Nanobody designs against a ketosteroid isomerase homolog from Rheinheimera

Target sequence: MTTKQVCQPAESPLWQGEFSEQDKHDIEQLRAGQAAAIVAGDASAYAELCSDDIQLLIPSKELVSGKTAFLQVEQALFRSASFTGFEKQPALVVRSGDLAYEVGVQQVQIKNQADAAGVYAARQKYTHIFRCTRQGWRFAVLMSNPNE

Starting nanobody (numbered sequentially, not by an antibody scheme): QVQLVESGGGSVQAGGSLRLSCAASGQTSSIDIVGWFRQAPGKEREGVAALNLQFGIKYYADSVKGRFTVSLDNAKNTVYLQMNSLKPEDTALYYCAASTRVFVRPKRPDEWDYWGQGTQVTVSA

This is the structural model for those sequences.
């Protein structure tokens, strides 16, 4: 079906490489699923969005490799803090073969479980790598660092 | 083990500035948060500022907000406390502390795993 072209605002993020509309949709759903899992404190749901060989790079911590270790790390984090907000603003997504990388900024809102009055916000830059697997697109590398 | 060494203390007139440094060595990759505490004579040790390394969240005591800034030089494993507009009430022994716990703002000194020896800050009227 052909629709008439109209002038549209520039898309955000910029997509570079061979992305089908289904690829874009699937990656957008991964992003939404990540946000939902984090806000729900659901480490199992988060892990299901990741490849078996997921690599998690957290500032000042040892590299976390594999879904079992990822699940353990995220479970511990969610036991100590509640993420009451998580929002990504991807700027660029680039695909090459079965890999794609995304760069952008993200914001998190955190409530410390030990301090009911302690609500904090953080801004981060991130690079997330996706892998196109037999089960579809999955997070393969999660890396972020604070702006400061 | 982690070792913390403070420097940069000294004497200054009210309204002046000082920059404290906290150099960390050892197994620093286990540290999640770094903070500054101070203890004036006859008073309890109180938290002044803190920095969560994973999220970049900064905390300041109400008495120092707008005057003090905490920052990190990751390449040197050094945390700084920039103290501006100093007041005589800021006179204290200042300590650097570090924790391996996932706290955004631990309040009690016993929640901190490593401590420096302290550096004296004296602010004259």
């Amino acid at each position: 079906m052909t629709t008439k072209q109209v002038c549209q605002p520039a898309e955000s993020p910029l997509w570079q490489g061979e992305f089908s509309e289904q690829d874009k949709h699937d990656i957008e759903q991964l992003r939404a699923g990540q946000a939902a899992a984090i806000v729900a404190g659901d480490a199992s749901a988060y892990a299901e969005l990741c490849s078996d060989d997921i690599q998690l790079l957290i500032p000042s911590k040892e590299l976390v490799s594999g879904k079992t270790a990822f699940l353990q790390v995220e479970q511990a984090l969610f036991r100590s803090a509640s993420f009451t907000g998580f929002e990504k603003q991807p700027a660029l997504v680039v695909r090459s073969g079965d890999l794609a990388y995304e760069v952008g900024v993200q914001q998190v809102q955190i409530k410390n479980q030990a301090d009911a009055a302690g609500v904090y916000a953080a801004r981060q830059k991130y690079t997330h790598i996706f892998r196109c697997t037999r089960q579809g697109w999955r997070f393969a590398v999660l890396m972020s660092n604070p702006n400061e | 083990q982690v070792q913390l060494v403070e420097s940069g203390g000294g004497s200054v007139q009210a309204g002046g500035s000082l920059r404290l440094s906290c150099a960390a060595s050892g197994q620093t990759s286990s540290i999640d948060i770094v903070g500054w505490f101070r203890q004036a004579p006859g008073k309890e040790r109180e938290g002044v500022a803190a920095l969560n390394l994973q999220f970049g969240i900064k905390y300041y005591a109400d008495s120092v907000k707008g005057r003090f800034t905490v920052s990190l030089d990751n390449a040197k494993n050094t945390v700084y406390l920039q103290m501006n507009s100093l007041k005589p009430e800021d006179t204290a022994l200042y300590y650097c502390a570090a924790s391996t716990r996932v706290f955004v703002r631990p309040k009690r000194p016993d929640e901190w795993d490593y401590w420096g020896q302290g550096t004296q800050v004296t602010v004259s009227a």

All structures here are predicted, and every binding outcome is computed from them rather than measured.

Design 1. Carrying I57F, the binder is predicted to bind less well than the running best, the starting nanobody. In CDR2, I57 rests against target strand residues Y120 and A122. With phenylalanine, the complex cannot be modelled reliably. The ring may be too bulky here, and I57 stays.

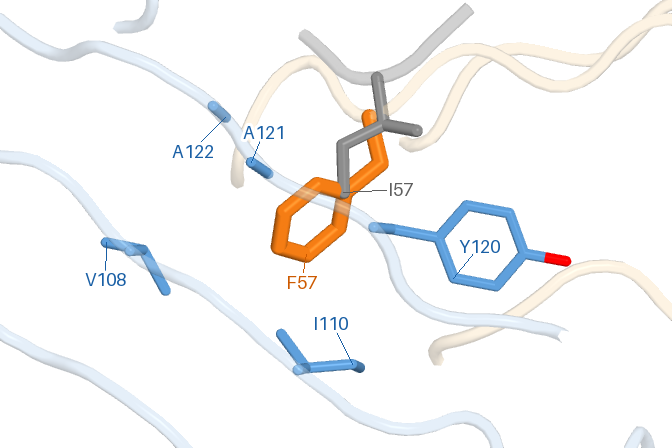
I57F near target V108, I110, Y120, A121 and A122, with the old side chain gray, the new one orange and the target's residues blue. The close-ups each come from a single predicted structure, whose polar contacts are dashed; the text goes by what most predictions agree on, which may be fewer bonds.

Design 2. Should D32N be made, predicted recognition of the target continues about unaltered. CDR1 residue D32 forms a salt bridge with target K61, and the neutral amide still lies against that lysine, so the charge seems dispensable. Elsewhere, gains and losses include binder F103 reaching target A81 and I110, and binder R105 giving up its salt bridge to target D115. The change is not kept.

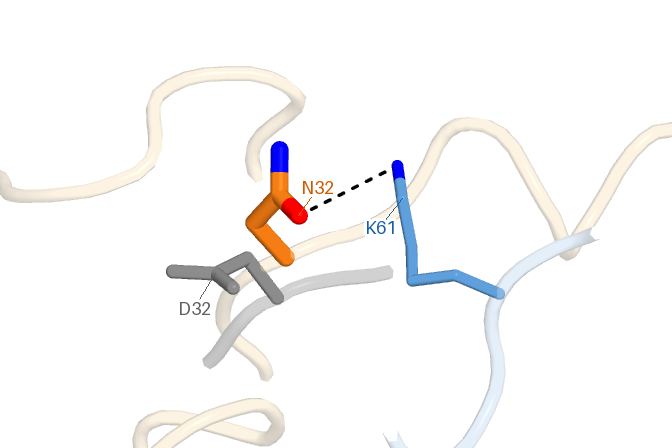
D32N beside target K61.

Design 3. F103S with K107R — predicted call: little difference. In CDR3, F103 only grazes target N112, and serine only grazes target S80. K107 forms a salt bridge with target D115, whereas arginine merely brushes target A114. Neither original side chain appears essential in this setting, and the running best stands.

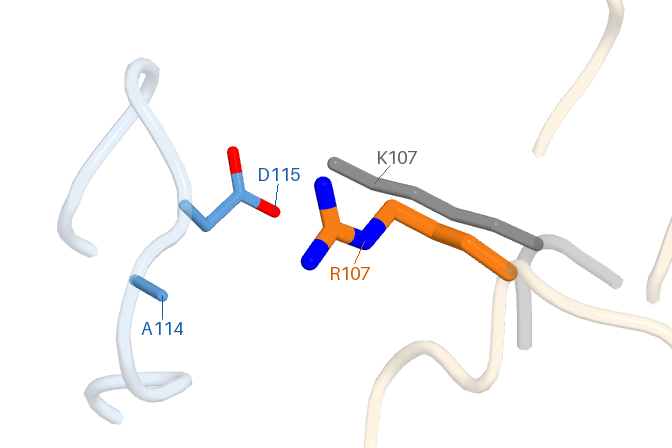
K107R with target A114 and D115.

Design 4. Carrying D32N and Q54R, the binder is impaired in predicted binding. The originals meet target K61 and I58 respectively, and the variant has no dependable placement. Since D32N alone is neutral, suspicion falls on the CDR2 arginine, whose charge may sit poorly beside hydrophobic I58. Both changes are dropped.

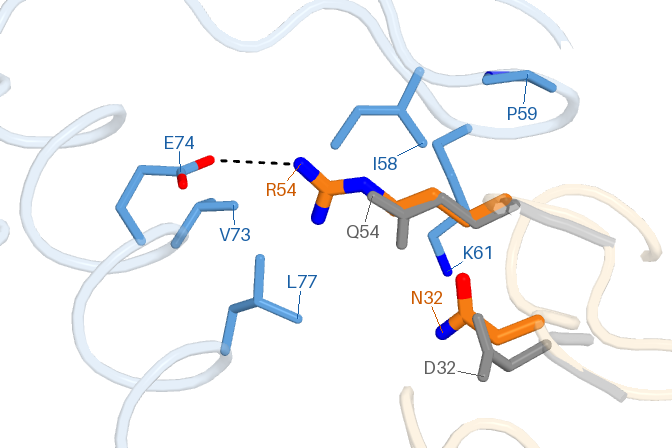
Q54R and D32N with target I58, P59, K61, V73, E74 and L77.

Design 5. Should S29D and F55L be made, recognition is expected to deteriorate sharply. S29 in CDR1 just skims the target's S60–E62 loop, while F55 in CDR2 fills a hydrophobic patch of target L77, F83, V108 and I110. The variant's position is uncertain. Leucine may underfill the patch, though an aspartate near target E62 could also hurt. Neither is kept.

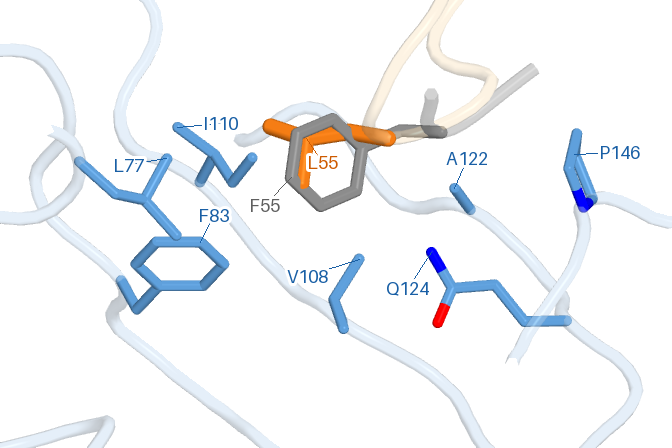
F55L among target L77, F83, V108, I110, A122, Q124 and P146.

Design 6. I31L, F55A and K58R — predicted call: far worse. Binder I31 lightly touches target K61, and binder K58 forms a salt bridge with target E148. No trustworthy complex emerges. Those two substitutions are conservative, so stripping the F55 ring from its patch is the likeliest cause, although it is not isolated. All three are discarded.

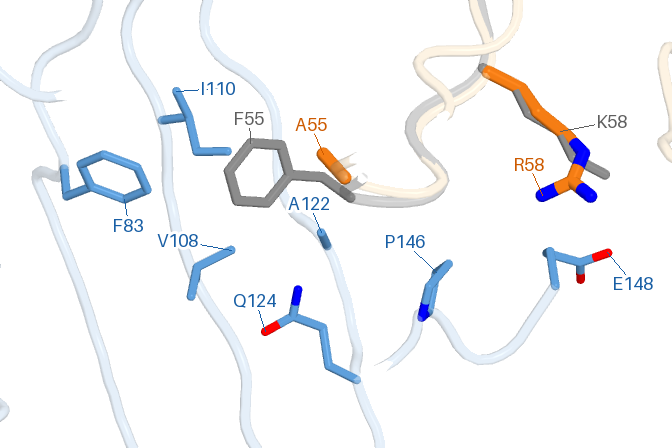
F55A and K58R laid onto the earlier design's pose, with target F83, V108, I110, A122, Q124, P146 and E148.

Design 7. Carrying V102F, the binder is essentially unchanged in predicted binding. In CDR3, valine scarcely reaches target S80, while phenylalanine settles against target L77 and A81. Binder F55 and F103 also add contacts, but binder V104 leaves target Y120 and binder R105 loses its salt bridge to target D115. These shifts may cancel, and the change is set aside.

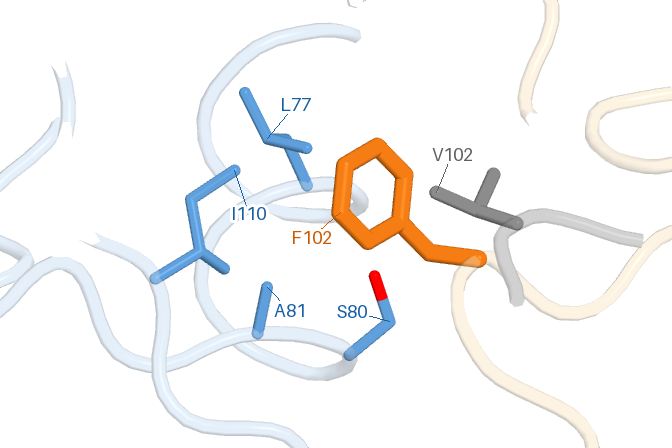
V102F with target L77, S80, A81 and I110.

Design 8. Should S30G, F55M and V104M be made, modelled recognition deteriorates steeply. Originally, S30 grazes target K61, F55 occupies the hydrophobic patch and V104 leans on target Y120. The variant finds no reliable fit. Flexible methionine may be a poor substitute for the flat F55 ring, but the other changes could share the blame. None is retained.

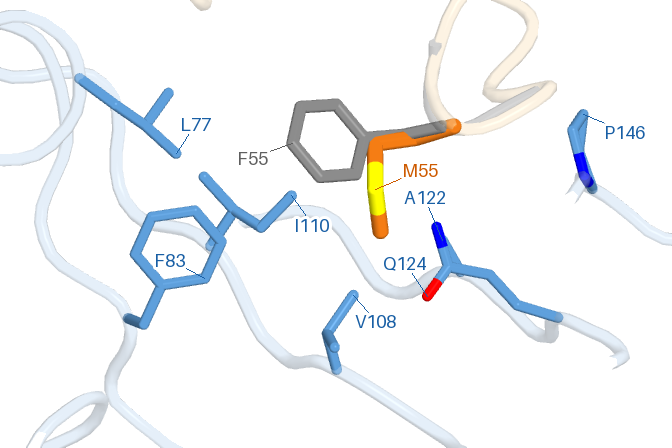
F55M laid onto the earlier design's pose, with target L77, F83, V108, I110, A122, Q124 and P146.

Design 9. D32V with F55Y — predicted call: far worse. Valine cannot make the D32 salt bridge to target K61, and tyrosine adds a hydroxyl to a ring with nonpolar neighbors. The pose is again unresolved, and both changes are dropped. Every F55 replacement so far fares badly, suggesting a close fit to phenylalanine, though each comes with other changes.

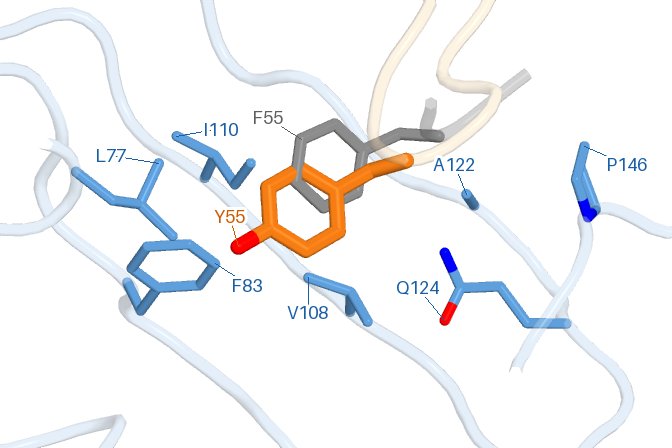
F55Y among target L77, F83, V108, I110, A122, Q124 and P146.

Design 10. Carrying D32N, Q54M and V102F, the binder is improved in predicted binding. N32 only brushes target K61. M54 keeps the glutamine's contact with target I58 and adds L77, while F102 covers target helix residues A76 and L77. Binder F103 gains target S80, A81 and F83, although binder V104 loses target Y120 and the R105 salt bridge goes.

Broader hydrophobic cover of the helix plausibly explains the gain. D32N and V102F are each neutral alone, so either methionine or the combination may be responsible. This becomes the running best.

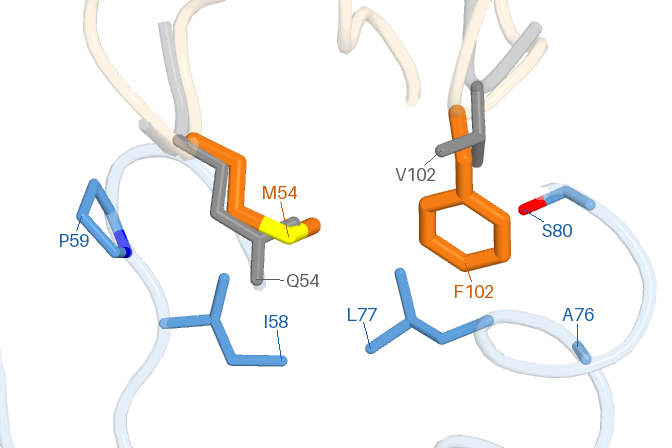
Q54M and V102F with target I58, P59, A76, L77 and S80.

Design 11. Should R105N be made, recognition is predicted to improve. In CDR3, R105 now lies along target loop residues A114 and D115 without a salt bridge. The shorter asparagine stays against D115, and binder K107 gains a salt bridge to it, while binder F103 slips off target F83. Removing the arginine may give the lysine better access. R105N joins the running best.

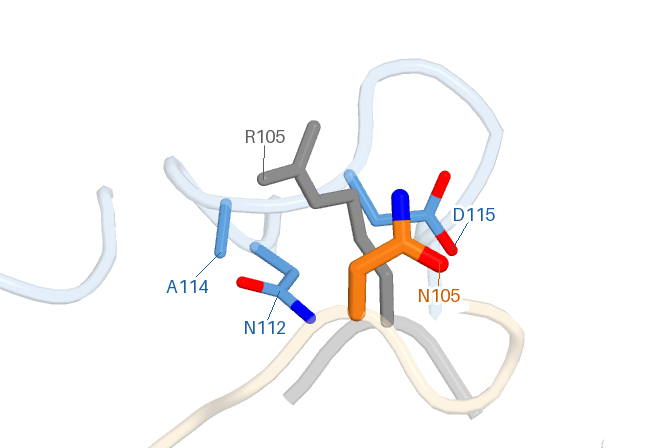
R105N with target N112, A114 and D115.

Design 12. I57F on the updated binder — predicted call: worse. I57 contacts target Y120, while the ring spreads across target I110, Y120, A121 and A122. Binder N105 gains a hydrogen bond to the target A114 backbone, but binder M54 loses target L77. The extra bulk may displace CDR2, which would also fit design 1. I57 is retained.

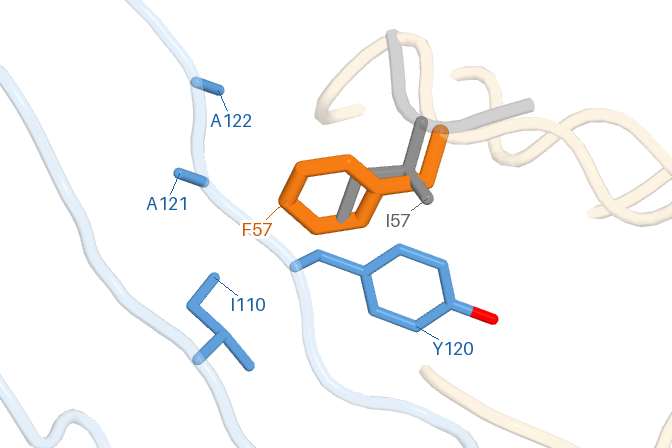
I57F with target I110, Y120, A121 and A122.

Design 13. Carrying G56T and N105Y, the binder is severely impaired in predicted binding. G56 in CDR2 sits at the fringe of target P146, and N105 lies against target D115. The variant cannot be placed with assurance. Threonine may strain a turn that needs glycine, or tyrosine may crowd the target loop. Neither is carried forward.

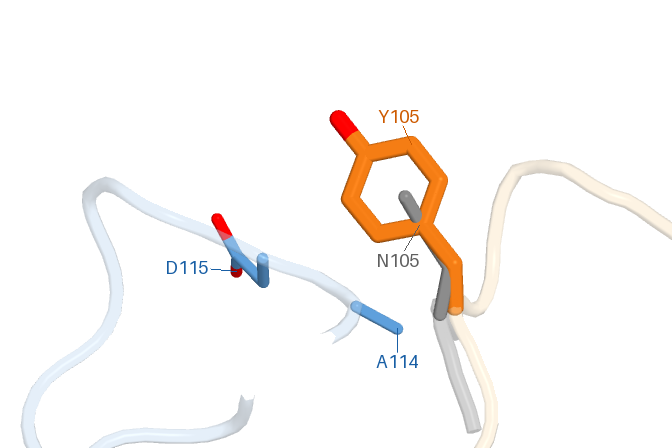
N105Y beside target A114 and D115.

Design 14. Should S29A and L53I be made, predicted recognition stays much the same. S29 lies against target E62, whereas A29 hydrogen-bonds to target K61 through its backbone, which needs no hydroxyl. In CDR2, isoleucine moves the leucine's contact from target S60 to P59. This loop seems to accept modest rearrangement, and the running best stands.

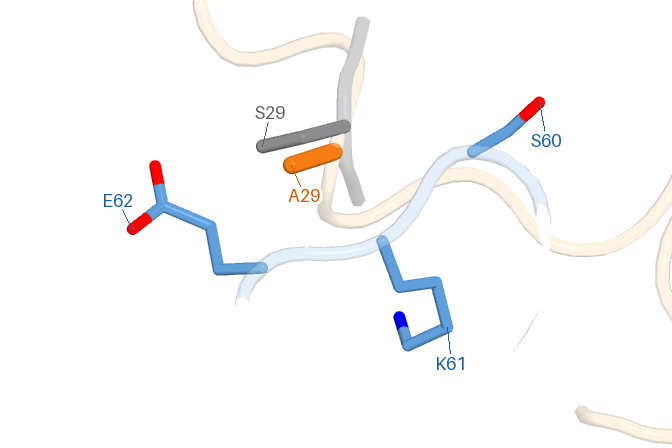
S29A with target S60, K61 and E62.

Design 15. F103M — predicted call: far worse. F103 now spans target S80, A81, I110 and N112. Methionine keeps I110 and N112 and adds target Y120, but releases S80 and A81. Binder N32 gains a hydrogen bond to target K61, while binder S29 loses target E62 and K107 loses its salt bridge.

The ring appears to tie the helix end to the neighboring strand. It has no such role in the starting nanobody, which may explain why serine is tolerated in design 3. F103 stays.

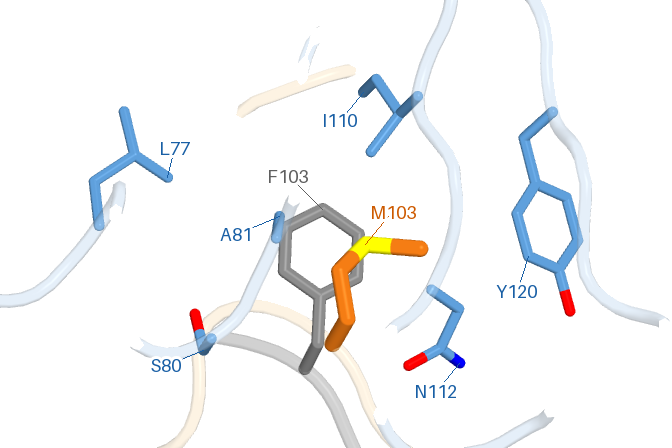
F103M with target L77, S80, A81, I110, N112 and Y120.

Design 16. Carrying F102Y and K107T, the binder is roughly unchanged in predicted binding. Tyrosine covers target A76 and L77 as phenylalanine does, so there seems to be room for a hydroxyl. Threonine gives up the salt bridge to target D115 and makes no lasting contact. As in design 3, that bridge looks expendable. The pair is not adopted.

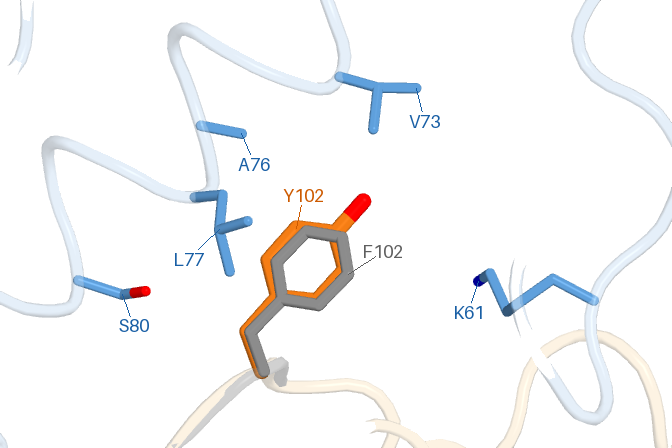
F102Y with target K61, V73, A76, L77 and S80.

Design 17. Should T28F, S30A and F103G be made, recognition is expected to deteriorate greatly. CDR1 residues T28 and S30 only skim target S60 and K61, while glycine removes the well-seated F103 ring. No convincing complex forms in the model. Given design 15, losing that ring is the probable cause, though the CDR1 changes may contribute. All are dropped.

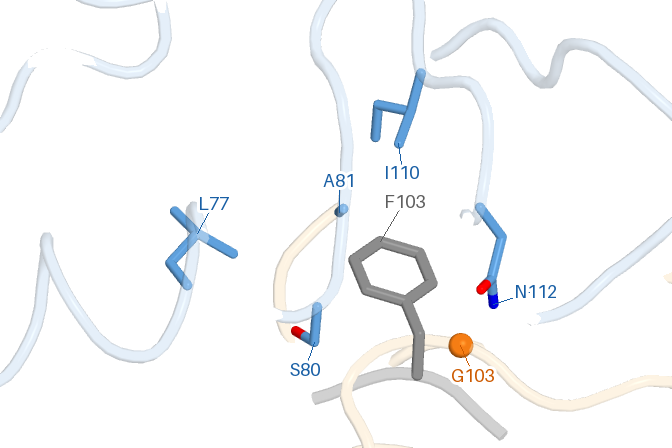
F103G with target L77, S80, A81, I110 and N112.

Design 18. L53I with R101A — predicted call: better. Isoleucine meets target S60 just as leucine does, and CDR3 position 101 has no persistent target contact before or after. Elsewhere, binder S29 exchanges packing against target E62 for a hydrogen bond, and binder N32 now touches and hydrogen-bonds to target S60. The changed residues' own contacts do not explain the gain, which may come from the loops resettling. Both changes are kept.

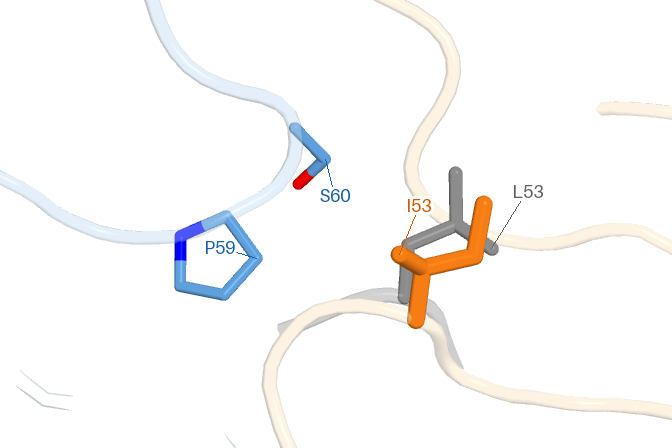
L53I with target P59 and S60.

Design 18 is the overall best, carrying D32N, L53I, Q54M, R101A, V102F and R105N. Its interface is modelled with confidence, and it is predicted to bind far better than the starting nanobody.

Final sequence: QVQLVESGGGSVQAGGSLRLSCAASGQTSSINIVGWFRQAPGKEREGVAALNIMFGIKYYADSVKGRFTVSLDNAKNTVYLQMNSLKPEDTALYYCAASTAFFVNPKRPDEWDYWGQGTQVTVSA

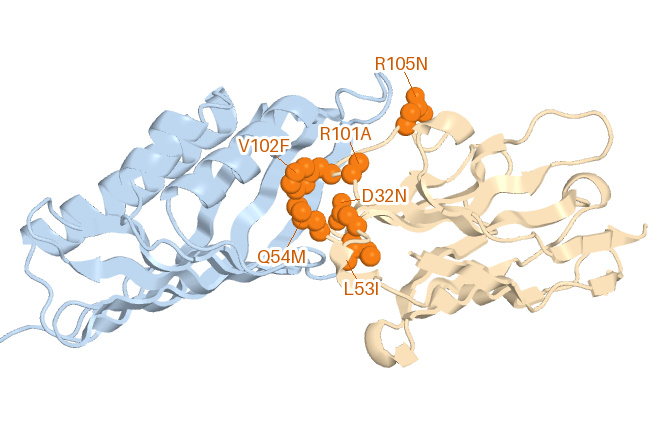
The whole final complex, with the target pale blue, the binder pale orange and side chains that differ from the start as orange spheres.

The predictions favor a hydrophobic center on this target. Binder F55 sits against target L77, F83 and I110, and binder F103 spans target S80, A81, I110 and N112, with phenylalanine preferred at both. Around them, the favored binder has methionine at 54 against target I58, phenylalanine or tyrosine at 102 over target A76 and L77, and compact isoleucine at 57 against target Y120.

At the edges, the predictions favor small polar side chains. Binder S29 and N32 hydrogen-bond to target E62 and S60, and binder N105 to the target A114 backbone, while the salt bridges of binder D32 and K107 appear optional. They argue against phenylalanine at binder position 57 and against replacing F103 once it is seated. On evidence from combined changes only, they also disfavor replacing F55, placing arginine at 54, or pairing threonine at 56 with tyrosine at 105.